A tyrosine on a β-strand lay at the heart of the site, with charged strand residues to one side and loops and a short helical stretch nearby. The target was the SEA domain of mua-3, a transmembrane cell adhesion receptor from Caenorhabditis elegans, and the binder was a helical minibinder of 63 residues. All structures and outcomes here were computed predictions, untested by experiment.

Target sequence: EVQETPFELRVVTRDQRPLMYSTEFGSQKSPSYVEIVELFEKNMARTFGGTSLAPRYVNTKVDYITHPKTKNSSWDQGLLFKYEVQTTKSQSQPIDECELWKQMQASLDRTNGAIGGGSLRVASDTD

Starting binder: SEEEKLNLILKFADTRDYIMSEVRKIKAEFGLSPDDARALAHELIEIAHAVLIEEIEKVERAN

Here is the predicted structure of the unmutated complex.
Amino acid sequence: EVQETPFELRVVTRDQRPLMYSTEFGSQKSPSYVEIVELFEKNMARTFGGTSLAPRYVNTKVDYITHPKTKNSSWDQGLLFKYEVQTTKSQSQPIDECELWKQMQASLDRTNGAIGGGSLRVASDTD
Amino acid sequence: SEEEKLNLILKFADTRDYIMSEVRKIKAEFGLSPDDARALAHELIEIAHAVLIEEIEKVERAN
Repeated sequence: EVQETPFELRVVTRDQRPLMYSTEFGSQKSPSYVEIVELFEKNMARTFGGTSLAPRYVNTKVDYITHPKTKNSSWDQGLLFKYEVQTTKSQSQPIDECELWKQMQASLDRTNGAIGGGSLRVASDTD
Repeated sequence: SEEEKLNLILKFADTRDYIMSEVRKIKAEFGLSPDDARALAHELIEIAHAVLIEEIEKVERAN
């Protein structure tokens, strides 16, 4: 049995090429969606596999991809990934959102924003 | 216009956020597995996407 914790990340480049939202990323039947989601989920597994949380990590599942523009931003580069991190449940050693987020951010810092050291790169604070 | 299409895309994003919120409530109330809840959410999101595509096509034809 797993616990799911929701997160979001703005992924701005693939193989150093800008990613731009288009409606093809709005359908999970789209080849573009399937390909980039598989890559994202695989690289997120690498992210957690290198942390002290690896024994508790189960999987990463993307819920959907959307446009990065929000009420609080005017960003138009990138894909906003909405996803869940699945971990094993434990009464004695619960894992909370803050711990998961810190491990993700520490990993991204080590790889200069590359998710799992792969071809997808997240936005920096100075983007 | 491109602004109209962007606004439709952003409304679709709001709709997907709403769908996920409601599916999480259904998951908790009915004890769905994570996979079953995700499958339900994805079915609803595909329907909403089809509506978005129709609306974008209307905007394109109006120009």

That tyrosine, the target's Tyr64, met both interface helices of the binder. Helix 1 ran from the target's His67 loop toward its acidic Asp63 and Glu84, and helix 2 returned from its Glu4 toward Thr23. Each design made one swap in the baseline, the best binder up to that point.

The first swap, p.His49Tyr, replaced a helix 2 histidine that lay against the target's Thr23, Gly26 and Ser27 and hydrogen-bonded to the Gly26 backbone. With it applied, predicted binding went up, and this design became the baseline. The tyrosine stayed on Gly26 and Ser27 but bonded to the Thr23 backbone, while the binder's Phe12 reached Gly26 and its Ile53 left Thr23. Glycine leaves backbone exposed, and a larger ring probably covered it better.

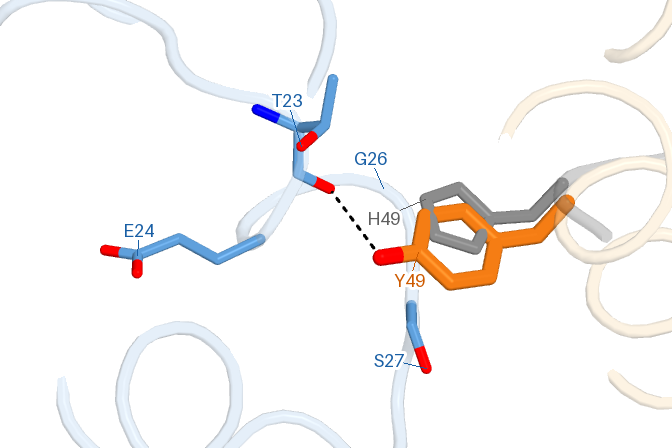
The p.His49Tyr swap, with the old side chain gray, the new one orange, and target residues Thr23, Glu24, Gly26 and Ser27 blue. Only one of the repeated predictions is pictured each time, with dashes for its possible hydrogen bonds; the discussion ignores those that don't recur across predictions.

On helix 1, p.Leu6Glu put a charge where leucine had touched the target's His67. It appeared inconsequential for predicted binding and was not kept. The glutamate formed a salt bridge with the target's Lys69 and a hydrogen bond with Trp75, which perhaps only repaid the lost packing.

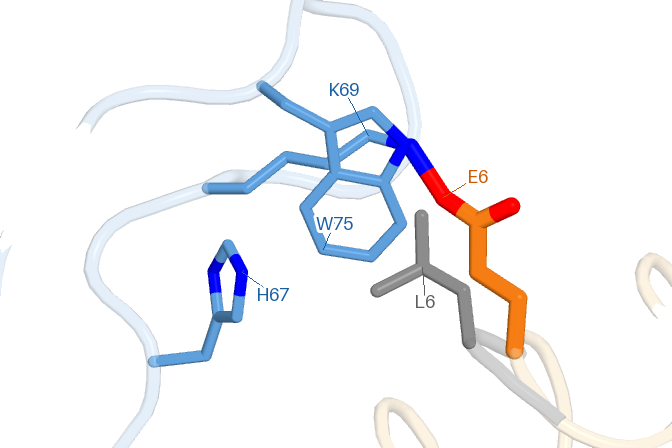
Position 6 in p.Leu6Glu, with target His67, Lys69 and Trp75.

Next, p.Phe12Lys replaced the ring that had settled on the target's Gly26. In the modelling, it severely compromised binding. The binder could no longer be placed reliably, so there were no new contacts to interpret. A flexible, charged chain was presumably a poor substitute for a flat, nonpolar face.

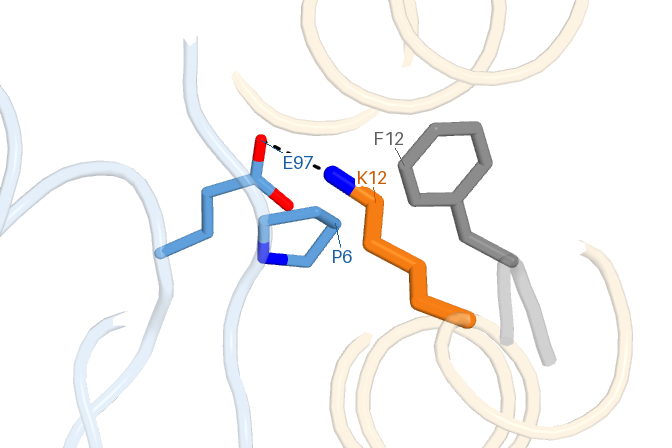
The p.Phe12Lys swap, old binder overlaid on the new pose, with target Pro6 and Glu97.

The swap p.Glu46Thr shortened a helix 2 glutamate that touched the target's Ser27 and Lys29 and hydrogen-bonded to Ser27 and the Gln28 backbone. The complex was predicted to bind far less tightly than the baseline. No dependable arrangement emerged, plausibly because threonine lacked the reach and the carboxylate to hold that loop.

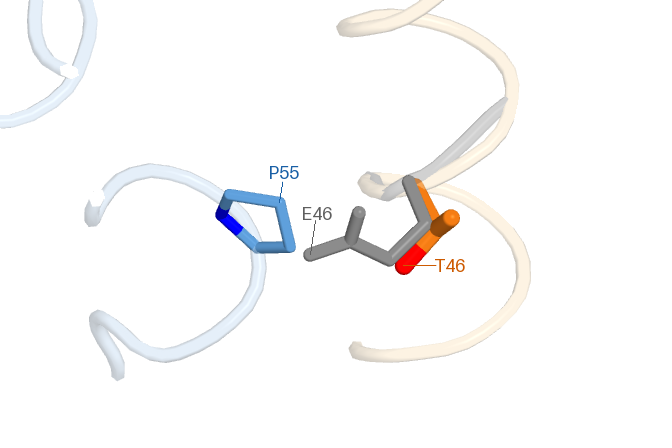
The p.Glu46Thr swap, old binder overlaid on the new pose, with target Pro55.

With p.Tyr49Ser, the binder gave up the ring covering the target's Gly26 and Ser27. Predicted binding went down. Serine bonded to the Gly26 backbone, as histidine had, but the binder's Phe12 lost touch with that glycine. A hydrogen bond alone seemed insufficient here.

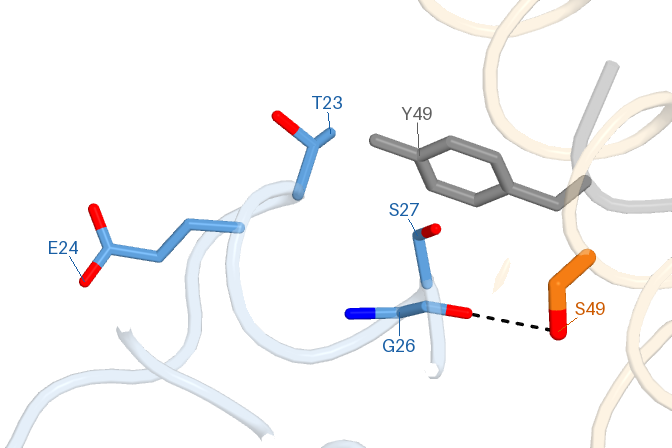
Position 49 in p.Tyr49Ser, with target Thr23, Gly26 and Ser27.

In helix 1, p.Ala13Tyr enlarged an alanine that only grazed the target's Tyr64 and Thr66. It appeared detrimental to computed binding. The new ring lay against the target's Tyr21 and His67, while the binder's Leu6, Ile9 and Leu10 lost contact with His67, Tyr21 and Lys69, respectively. Its bulk probably displaced those neighbours.

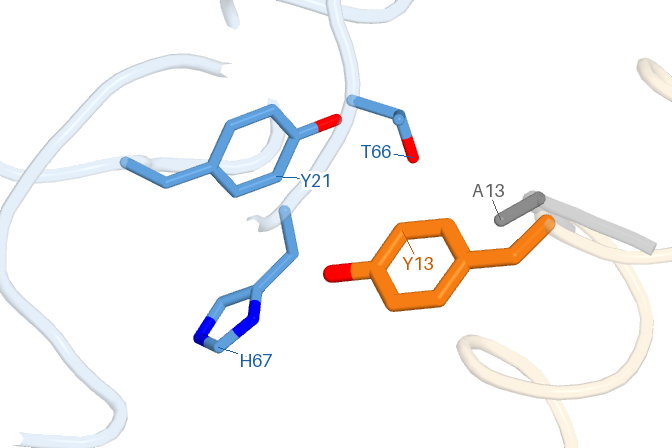
Position 13 in p.Ala13Tyr, with target Tyr21, Thr66 and His67.

The same lightly engaged alanine was changed in p.Ala13Leu. By the predictions, this compromised binding. Leucine touched the target's Tyr21 and Trp75, and the same neighbours traded contacts for the target's Trp75 and Asn72, again suggesting that hydrophobic bulk disturbed the fit of helix 1.

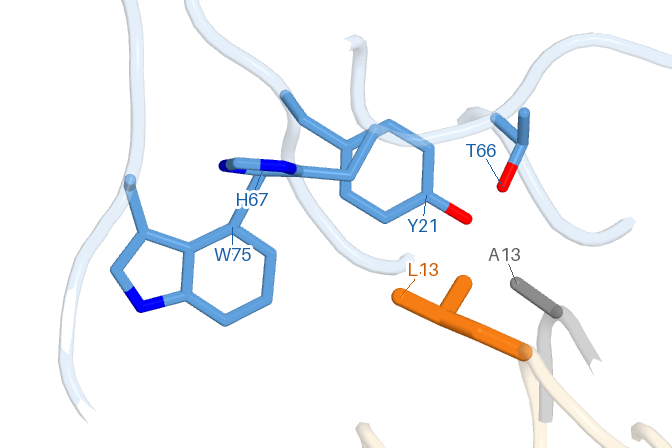
Position 13 in p.Ala13Leu, with target Tyr21, Thr66, His67 and Trp75.

Further along helix 1, p.Arg24His replaced an arginine salt-bridged to the target's Asp63 and Glu84. The modelled complex bound about as tightly as the baseline, which was retained. Histidine made no lasting contact, so those bridges may have contributed little, as is common for ion pairs exposed to water.

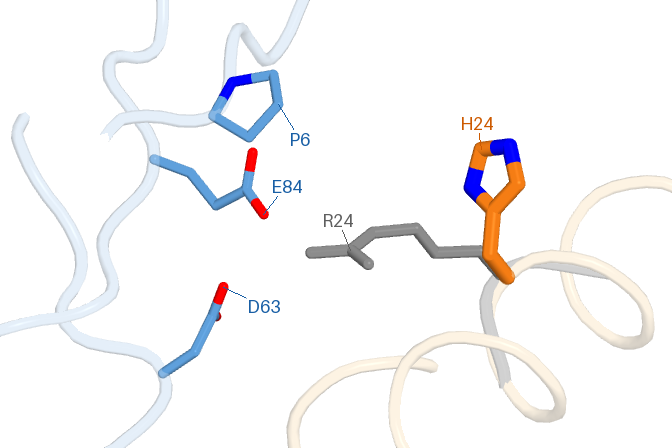
Position 24 in p.Arg24His, with target Pro6, Asp63 and Glu84.

The swap p.Arg16His altered a helix 1 arginine that lay across the target's Tyr64 and Thr66, hydrogen-bonding to Thr66 and the Ile65 backbone. Predicted binding stayed roughly flat, and arginine remained. Histidine kept only the packing on Tyr64. The hydrogen bonds looked dispensable, although new contacts elsewhere, including the binder's Leu6 on the target's Trp75, could have compensated.

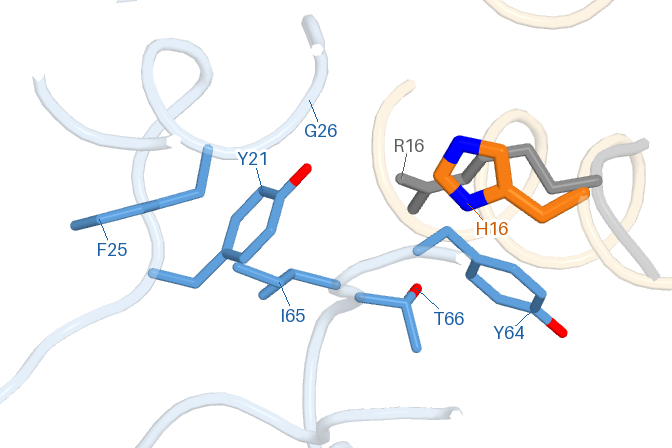
Position 16 in p.Arg16His, with target Tyr64, Ile65 and Thr66.

Near the start of helix 2, p.Pro34Asn replaced a proline resting on the target's Glu4. It appeared to matter little for computed binding and was set aside. Asparagine rested on Glu4 too, apparently doing much the same job.

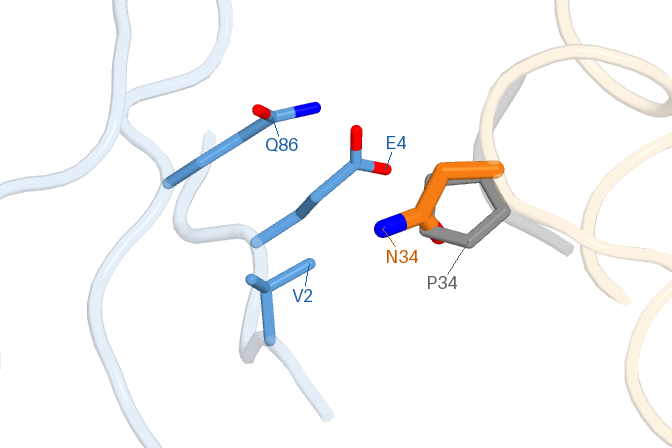
Position 34 in p.Pro34Asn, with target Val2, Glu4 and Gln86.

Then p.Ile9Val trimmed a helix 1 side chain nestled among the target's Tyr21, Thr23 and His67. The calculations suggested a neutral swap, and the baseline stood. Valine lost Thr23 but held Tyr21 and His67, which probably preserved the useful packing.

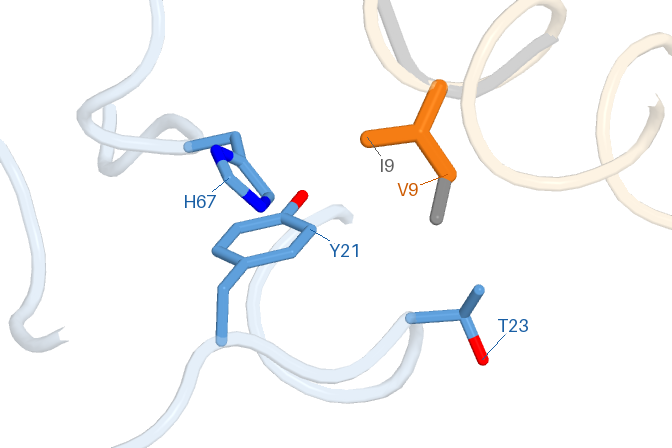
Position 9 in p.Ile9Val, with target Tyr21, Thr23 and His67.

In helix 2, p.Arg38Tyr replaced an arginine that bridged the target's Glu4 and Asp63 and lay alongside Lys61. This complex was predicted to bind far less tightly than the baseline. Its docking became uncertain, most likely because a neutral ring could not pair with those carboxylates.

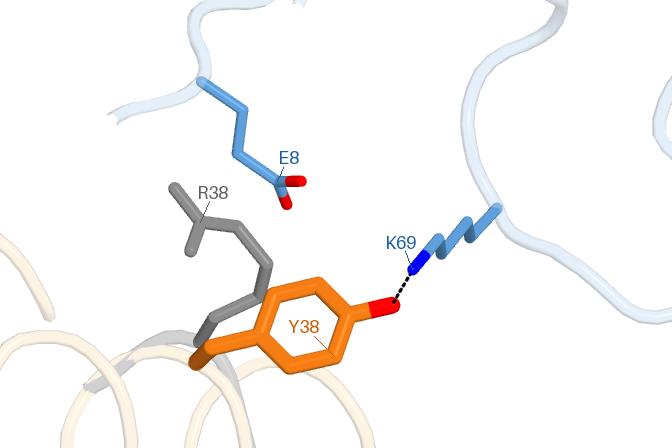
The p.Arg38Tyr swap, old binder overlaid on the new pose, with target Glu8 and Lys69.

The swap p.Ala13Gln put a flexible polar chain where alanine had skimmed the target's Tyr64 and Thr66. Expected binding stayed about level, so alanine stayed. Glutamine touched Thr66 and hydrogen-bonded to it without dislodging neighbouring contacts; the cost of ordering a long chain may have cancelled the gain.

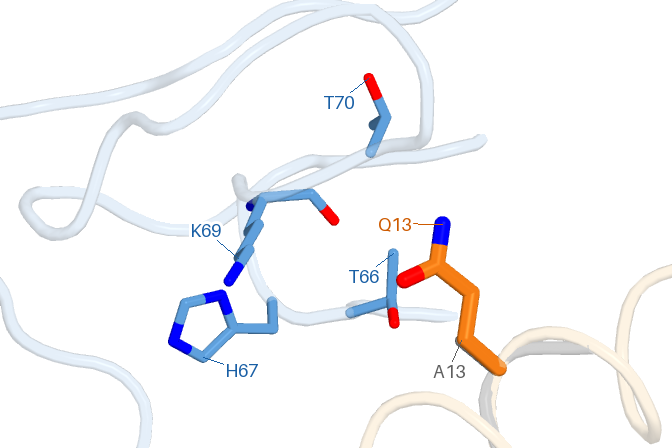
Position 13 in p.Ala13Gln, with target Thr66, His67, Lys69 and Thr70.

With p.Pro34Lys, a positive charge replaced the proline beside the target's Glu4. It appeared highly detrimental to predicted binding. No trustworthy placement was found, and the contacts did not explain why, since lysine might have paired with Glu4. Asparagine had been tolerated, so losing proline was unlikely to be the whole cause.

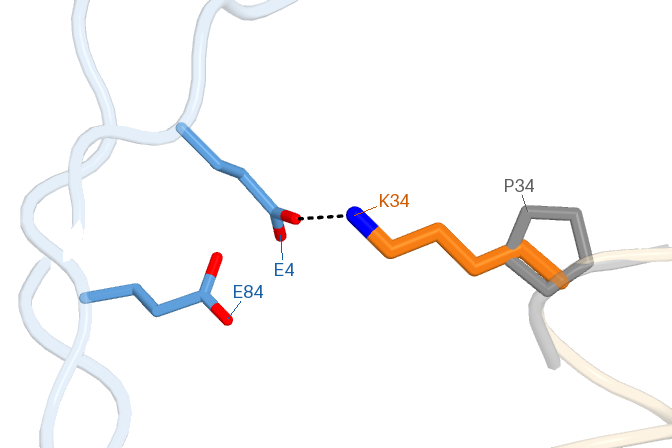
The p.Pro34Lys swap, old binder overlaid on the new pose, with target Glu4 and Glu84.

Next, p.Tyr49Arg exchanged the tyrosine that covered the target's Gly26 and Ser27 and bonded to the Thr23 backbone. According to the modelling, it badly compromised binding. The binder's position was left unresolved, suggesting that a long, charged hydrogen-bond donor could not stand in for the ring.

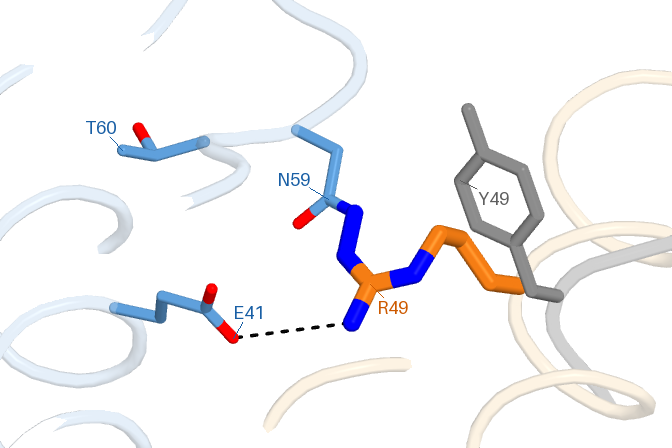
The p.Tyr49Arg swap, old binder overlaid on the new pose, with target Glu41, Asn59 and Thr60.

The swap p.Tyr49Asn put a small amide in place of that same ring over Gly26 and Ser27. The computed complex bound far less tightly than the baseline. Asparagine touched only Gly26, and the binder's Leu6 and Leu10 shifted their contacts to the target's Trp75. This again pointed to a need for an aromatic face, though it left unclear why asparagine fared worse than serine.

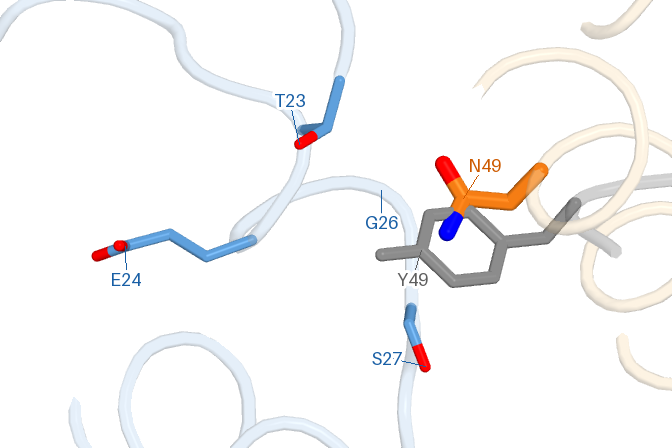
Position 49 in p.Tyr49Asn, with target Thr23, Gly26 and Ser27.

In p.Ala13Ser, a hydroxyl was added to the alanine just brushing the target's Tyr64 and Thr66. Predicted binding went up, and Ser13 joined Tyr49 in the baseline. Serine hydrogen-bonded to Thr66 with no other contacts changing, probably gaining a polar partner without the bulk of tyrosine or leucine or the flexibility of glutamine.

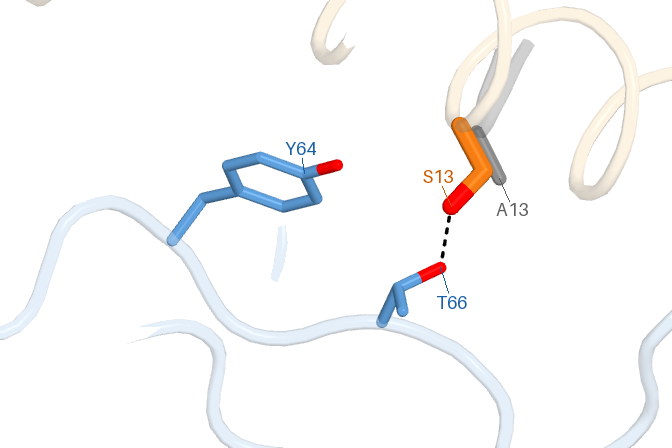
Position 13 in p.Ala13Ser, with target Tyr64 and Thr66.

On that baseline, p.Arg16Met replaced the arginine lying on the target's Tyr64 and bonded to Thr66 and the Ile65 backbone. It appeared beneficial to modelled binding and was carried forward. Methionine lay against Tyr64 and Thr66, and the binder's Asp17 also closed onto Tyr64. The binder's Ser13 now rested on Thr66 and moved its hydrogen bond to the target's His67 backbone. A pliable nonpolar chain seemed to suit this surface better than arginine or histidine.

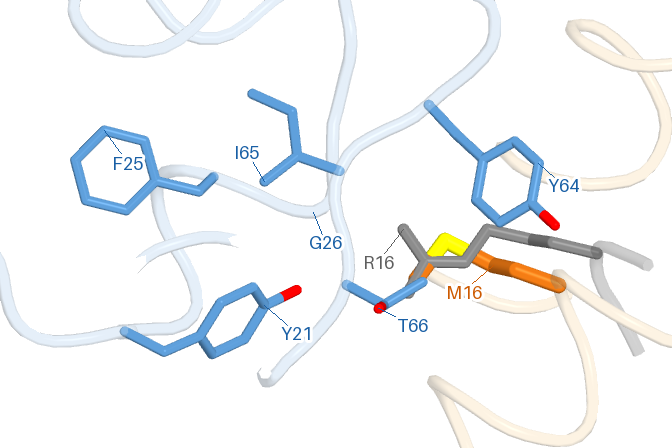
Position 16 in p.Arg16Met, with target Tyr64, Ile65 and Thr66.

The swap p.Ser13Tyr enlarged the serine tucked against the target's Thr66 and bonded to the His67 backbone. By the predictions, it greatly compromised binding. Tyrosine reached the target's Tyr21 and His67, but the hydrogen bond vanished, the binder's Leu6 left His67, and its Ile9 left both rings. As with p.Ala13Tyr, crowding was the likely cause.

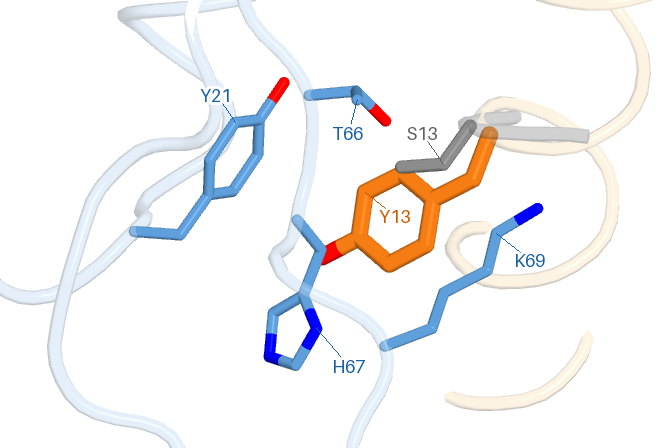
Position 13 in p.Ser13Tyr, with target Tyr21, Thr66, His67 and Lys69.

The best design overall carried p.His49Tyr, p.Ala13Ser and p.Arg16Met. It was predicted to bind far better than the starting binder, and its interface was modelled with confidence.

Final binder: SEEEKLNLILKFSDTMDYIMSEVRKIKAEFGLSPDDARALAHELIEIAYAVLIEEIEKVERAN

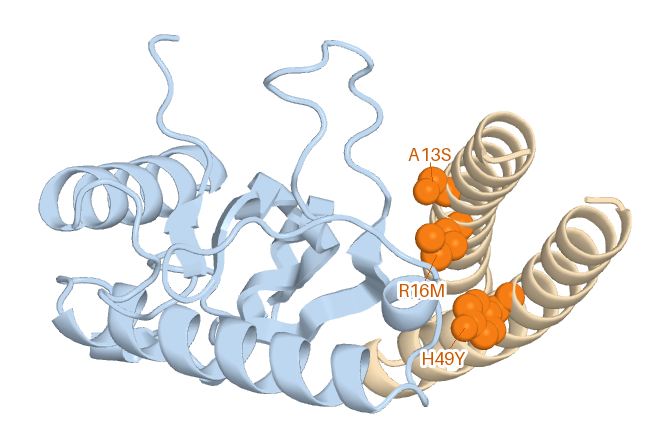
The whole final complex, with the target pale blue, the binder pale orange, and side chains that differ from the start as orange spheres.

Against this target, the predictions favored aromatic cover for its Gly26 region, supplied by the binder's Phe12 and Tyr49, with the binder's Glu46 holding the adjacent loop. Over the target's Tyr64 and Thr66, they favored a flexible nonpolar side chain at binder position 16 and a small hydroxyl-bearing one at 13. At the acidic end, they favored the binder's Arg38 between the target's Glu4 and Asp63. Binder positions 6, 9 and 24 each tolerated the one alternative tried. The swaps to avoid, on these predictions, were bulky hydrophobic residues at 13, nonaromatic residues at 49, lysine at 12 or 34, and those that removed the long charged side chains at 38 and 46.